Student: Here is the target, a DUF3343 domain-containing protein from Eubacteriales, possibly just one domain of it: MRKKELRVIVSFSTTTQAIAMEEAAVSEGLEGRLIPIPLQITADCGLAWSEPVRTKEVLEKVLEEKHLEYDRMTELVI

And the starting nanobody: QVQLVESGGGLVQAGGSLRLSCAASGSIFRKNGAGWYRQAPGKQRELVAAITVGGITGYADSVKGRFTLSRDNAKNTVYLQMNSLKPEDTAVYYCNVFRYPNYWGQGTQVTVSS

Predicted complex (target, then binder):
Amino acid sequence: MRKKELRVIVSFSTTTQAIAMEEAAVSEGLEGRLIPIPLQITADCGLAWSEPVRTKEVLEKVLEEKHLEYDRMTELVI
Amino acid sequence: QVQLVESGGGLVQAGGSLRLSCAASGSIFRKNGAGWYRQAPGKQRELVAAITVGGITGYADSVKGRFTLSRDNAKNTVYLQMNSLKPEDTAVYYCNVFRYPNYWGQGTQVTVSS
């Protein structure tokens, strides 16, 4: 049984943004992944990036340095 | 099995410098990001700094401008250069690899005297 935990969730306006995020994150070795967007989040794209909270600061730097567009960043227990 | 060995801690006066090393078995740092975390007595372990495969770094606000994280893939080692140390930096410092969250070394003690 998977234990729920606090995650950083990045939402997107388009599928193109979501795929660009995944490509950048995988290339940098981040441990997160794309997931179906949680019900608690409203966004135009049905995919979101889920990241452990312990790597949030480096996730933020990846988004900034790669000039990745996203909708918003939210912390949720999932 | 991943093994991590932290070293470089010690006692230093406020304003001083230390360099911590985290050596890992295999080529783990070539394919994974890594981070340094610290735990002071009675407190929870907190992130200090992290670095991606491509060299992108993130730092806790409390250490920005004072600490620099780098990596040496040939030695399978990451380094934390700590400058302008303060007594509140006193803690046991641990390194960890992004996709191996359950693998911690024994830690290295950093003590900063006023």

Where do they meet?

Tutor: Numbering each chain sequentially, the site spans the target's E28 to E31 and R54 to E65, both mixing helix and loop. Nanobody CDR2 hydrogen-bonds to target E28, CDR3 lies against target L30, E31 and R54, and the framework reaches target R54 and E57. Every structure and effect here is computed, and none is confirmed by experiment.

Student: Take T57W/F98Q. In CDR2, T57 grazes target K61; in CDR3, F98 rests on target L30, T55 and V58.

Tutor: Predicted binding is much weaker, with no reliable pose. Adding bulk at 57 or putting a polar group on a largely nonpolar patch could be responsible. The starting design remains the incumbent, our best so far.

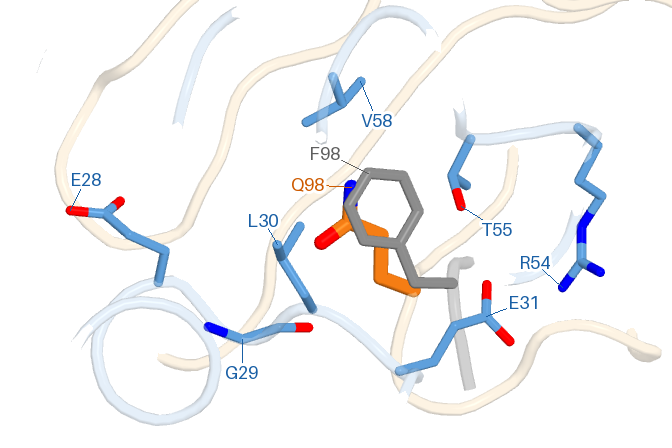
F98Q near target L30, T55 and V58, with the old side chain gray, the new one orange and target residues blue. Only one of the repeated predictions is pictured each time, with dashes for its possible hydrogen bonds; some don't hold up in repeat predictions, and the text doesn't count them.

Student: What about T52S/F98I? T52, in CDR2, hydrogen-bonds to target E28, and F98 covers that same patch.

Tutor: The pair is predicted to strengthen binding and becomes the incumbent. S52 keeps the bond, while I98 only brushes the target. The backbones of nanobody T57 and Y59 gain bonds to target K61 and E57, though Y37 loses target R54. Smaller side chains may let CDR2 settle closer, but neither substitution can be credited alone.

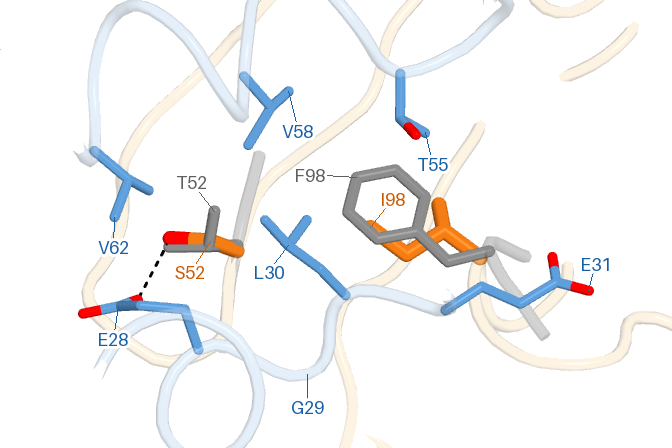
T52S/F98I near target E28, L30 and T55.

Student: And G33M, in CDR1? The glycine hardly reaches target E28 and G29.

Tutor: Predicted affinity increases, so M33 is carried forward. It nestles against target G29, L30 and V58, probably filling nonpolar space that glycine leaves empty.

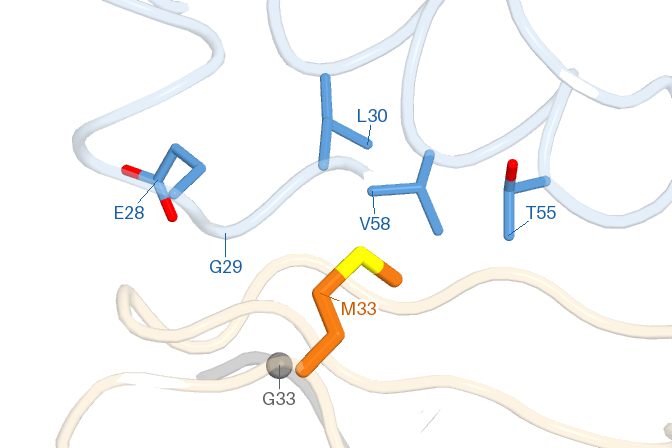
G33M beside target G29, L30 and V58.

Student: How does V53T/I98F fare? V53, in CDR2, leans on target E28 and shares a backbone hydrogen bond with it; I98 skims target E31, R54 and T55.

Tutor: It is expected to hurt, and the incumbent stays. T53 adds a bond to the target's S27 backbone, and F98 presses on target E31 and T55, but nanobody R99 loses E31. That loss, or the cost of shedding water from a new hydroxyl, may outweigh the gains.

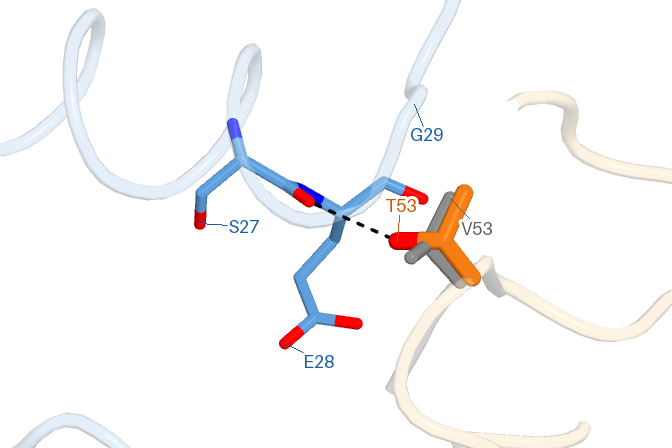
V53T beside target S27, E28 and G29.

Student: Y59F? This CDR2 tyrosine bonds to target E57 through its backbone.

Tutor: Predicted binding is essentially unchanged, so Y59 stays. Phenylalanine makes the same backbone bond, suggesting that the hydroxyl is dispensable.

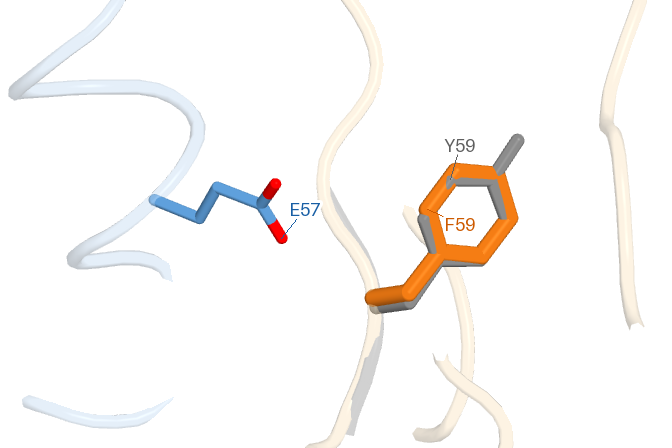
Y59F beside target E57.

Student: What does S52R do, where the serine hydrogen-bonds to target E28?

Tutor: Predicted affinity decreases sharply, and no dependable pose emerges. Arginine complements glutamate in charge but is probably too long for this space. S52 stays.

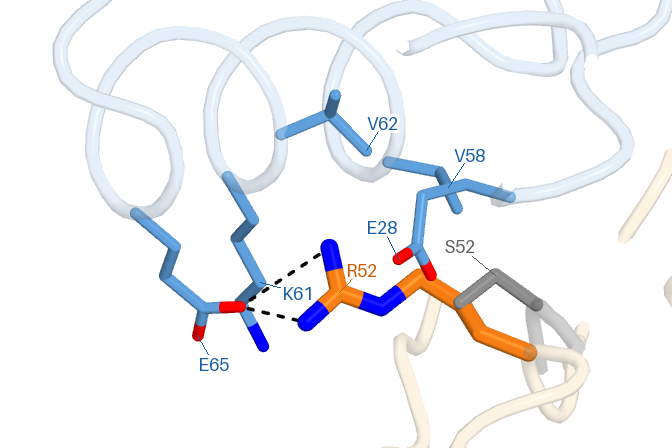
S52R near target E28, V58 and V62.

Student: Consider A34M/I56L. A34, in CDR1, has no lasting target contact; I56, in CDR2, touches target V58, K61, V62 and E65.

Tutor: Predicted binding is stronger, making this the incumbent. M34 also stays clear of the target, and L56 keeps K61, V62 and E65. The contacts don't explain the gain; leucine might fit the helix better, or methionine might firm up the nanobody's core.

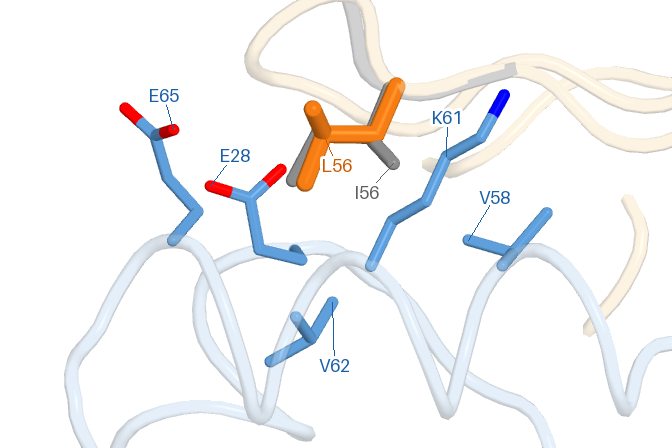
I56L against target K61, V62 and E65.

Student: V53I/I98F? V53 holds target E28, and I98 now rests on target E31.

Tutor: Predicted affinity holds about level, so neither is kept. I53 adds target G29 and F98 adds target T55, while nanobody R99 loses its hold on E31, perhaps cancelling the benefit. This hints that threonine accounts for the cost of V53T/I98F, although the incumbent differs.

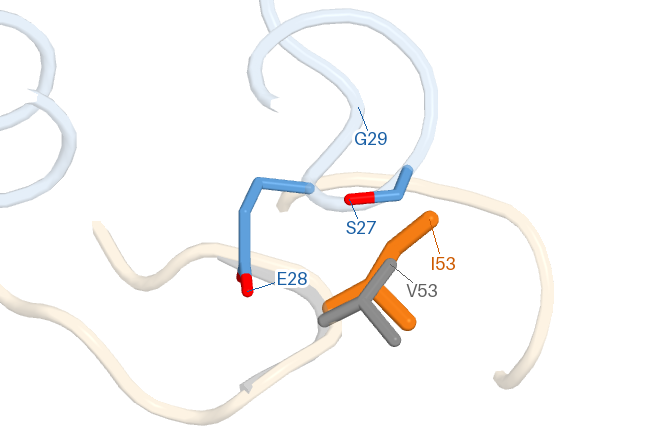
V53I beside target E28 and G29.

Student: What about S52D, replacing the serine bonded to target E28?

Tutor: It is predicted to weaken binding greatly and is dropped. The nanobody takes a different pose, with D52 against target P36. Repulsion between aspartate and E28 is a likely cause.

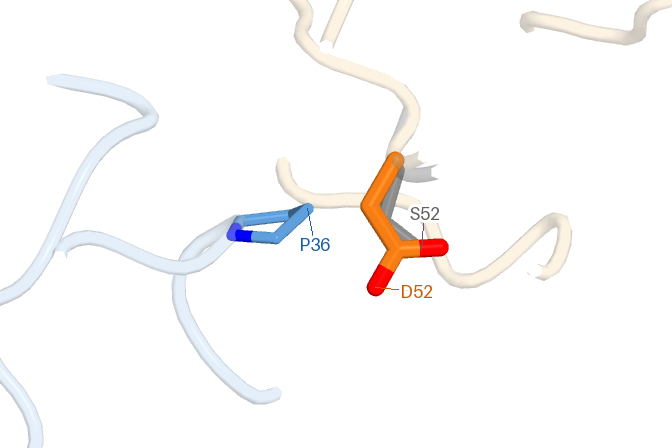
S52D near target P36, with the old binder superimposed on the new pose.

Student: And A50R? This CDR2 alanine lies in light contact with target V58.

Tutor: Predicted binding is far weaker, so A50 stays. R50 bonds to the target's R54 backbone, but nanobody M33 loses target T55 and R99 loses its bond to the target's E31 backbone. A long, charged side chain probably crowds the interface.

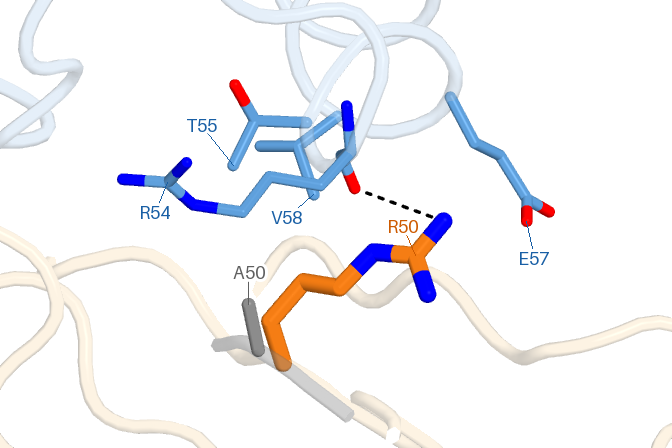
A50R near target R54, T55 and V58.

Student: V53I/Y59F? The old residues use their backbones to bond to target E28 and E57, respectively.

Tutor: There is no appreciable change in predicted binding, and the incumbent stands. Both bonds persist, presumably because the main chain makes them. I53 reaches target G29, while nanobody R99 loses its bond to target E31.

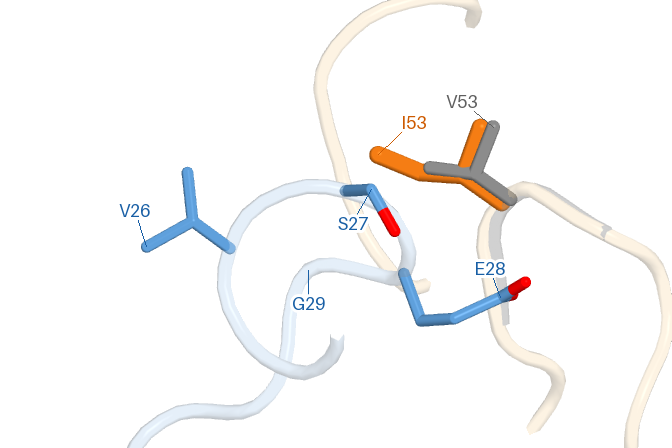
V53I near target S27, E28 and G29.

Student: How about S52D/V53A? Both old residues touch and hydrogen-bond to target E28.

Tutor: The pair is expected to hurt badly and is set aside. The pose changes, with D52 on target P36 and A53 making no consistent contact. S52D alone also shifts the pose, so alanine's share is unknown.

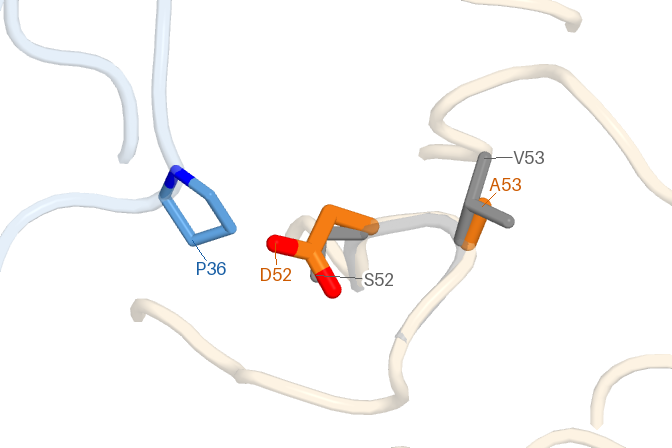
S52D/V53A near target P36, with the old binder superimposed on the new pose.

Student: G55D/L56M? G55, in CDR2, just brushes target E28, and L56 lies on target K61, V62 and E65.

Tutor: Predicted affinity is about the same, leaving the incumbent in place. D55 makes no steady contact, which may be why its charge is tolerated. Flexible M56 keeps leucine's partners and adds target E28.

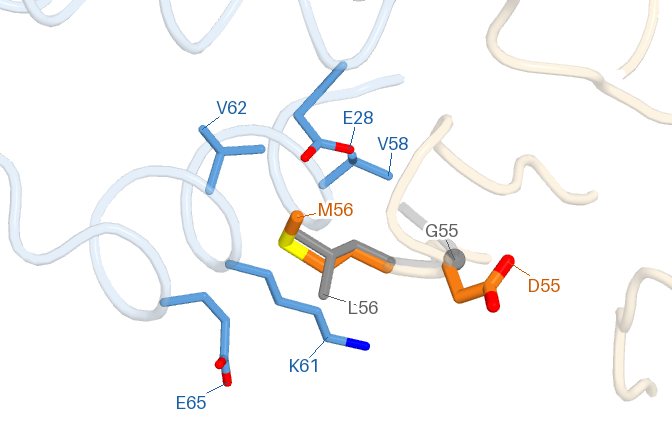
G55D/L56M near target E28, K61, V62 and E65.

Student: What about V53I alone, at the valine against target E28?

Tutor: It is expected neither to help nor to hurt, so V53 stays. Isoleucine adds target G29, but nanobody R99 loses its bonds to the target's L30 and E31 backbones. Every V53I variant shows a similar trade, which may explain the level outcomes.

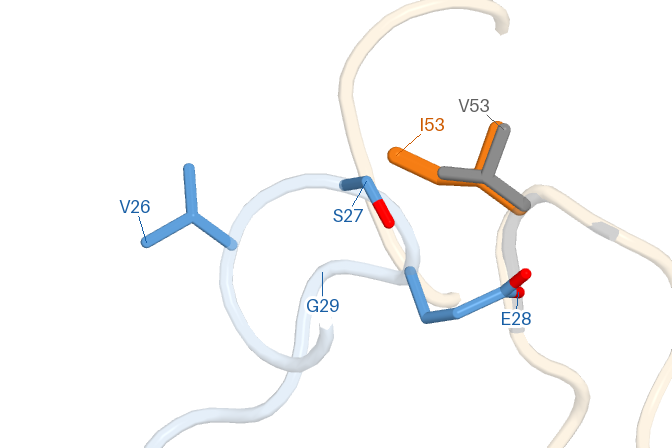
V53I near target V26, E28 and G29.

Student: And S52G/L56F? S52 bonds to target E28, and L56 covers target K61, V62 and E65.

Tutor: Predicted affinity decreases steeply, and neither is kept. G52 lacks the hydroxyl and scarcely meets E28. F56 adds contact with E28, while nanobody M33 loses target T55. The missing bond is a plausible cause, but the ring may contribute.

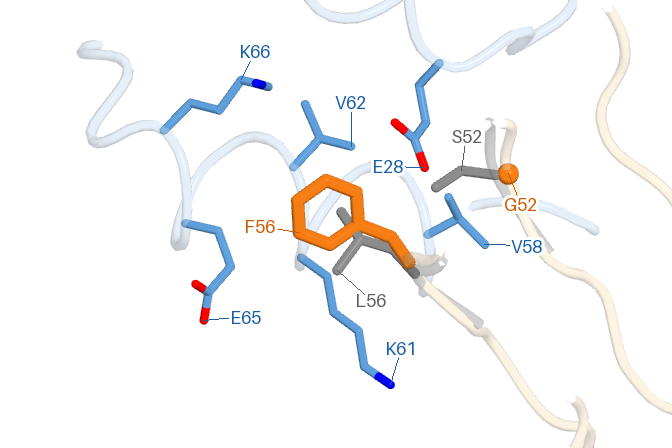
S52G/L56F near target E28, K61, V62 and E65.

Student: L56W, replacing the leucine on target K61, V62 and E65?

Tutor: This is predicted to weaken binding, so L56 stays. Tryptophan gains target E28 but loses V62. It may be too broad to reach that nonpolar residue between its charged neighbours.

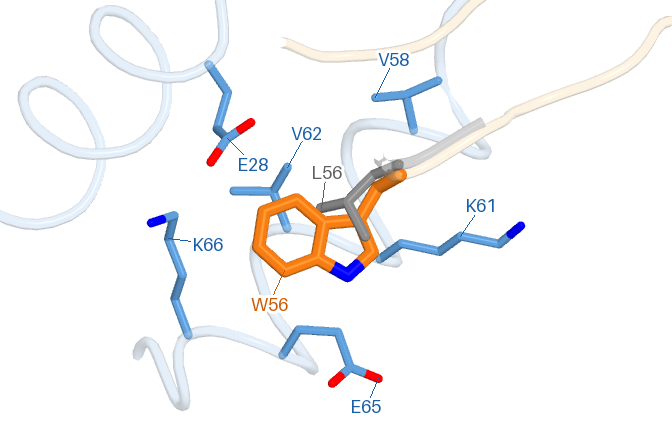
L56W near target E28, K61, V62 and E65.

Student: What about T57D/I98Y? T57 bonds to target K61 through both backbone and side chain, and I98 touches target E31.

Tutor: Predicted binding is much weaker, and the incumbent holds. D57 forms a salt bridge with K61, Y98 still touches E31, and nanobody Y37 bonds to target R54, but R99 loses E31. Since I98F variants lose that contact too, one without penalty, it is an incomplete explanation. Either substitution could carry the cost.

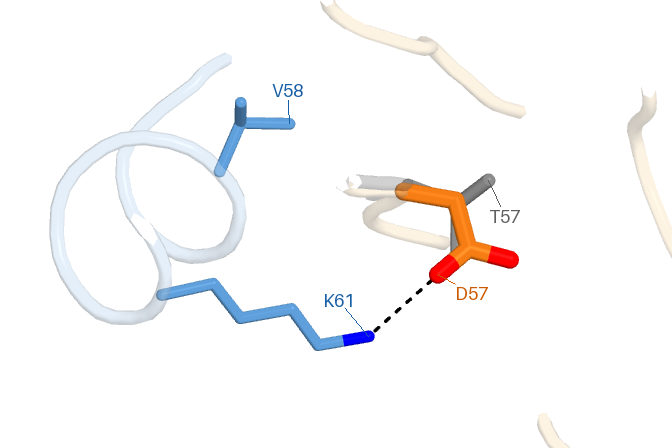
T57D beside target V58 and K61.

Student: Which design comes out best overall?

Tutor: The one carrying G33M/A34M/T52S/I56L/F98I, with a confidently modelled interface and far stronger predicted binding than the start: QVQLVESGGGLVQAGGSLRLSCAASGSIFRKNMMGWYRQAPGKQRELVAAISVGGLTGYADSVKGRFTLSRDNAKNTVYLQMNSLKPEDTAVYYCNVIRYPNYWGQGTQVTVSS

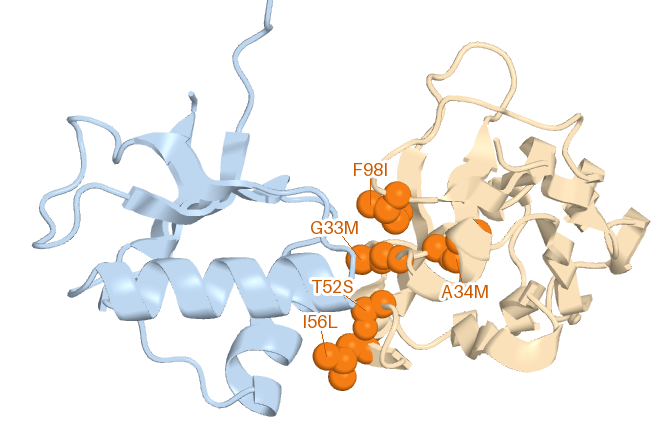
The whole final complex, target pale blue and nanobody pale orange, with side chains that differ from the start as orange spheres.

Student: So what does this target want from a binder?

Tutor: The predictions favor surrounding target E28 with a small hydroxyl side chain at nanobody 52 and the backbones of 53 and 54. They favor methionine at 33, covering target G29, L30, T55 and V58, and leucine or a similar nonpolar chain at 56, reaching target V62. Nanobody T57 holds target K61, Y59 and K64 engage target E57, and L47 meets target R54. In CDR3, I98 rests on target E31 while R99 bonds to the target backbone from L30 to G32.

Isoleucine at 53 and phenylalanine at 59 appear neutral. The predictions argue against charge at 52, arginine at 50 and tryptophan at 56. Glycine at 52, phenylalanine at 56, threonine at 53, tryptophan or aspartate at 57, and glutamine or tyrosine at 98 are suspect, though each appears only in a pair. Here, a snug fit seems to matter more than an extra hydrogen bond or salt bridge.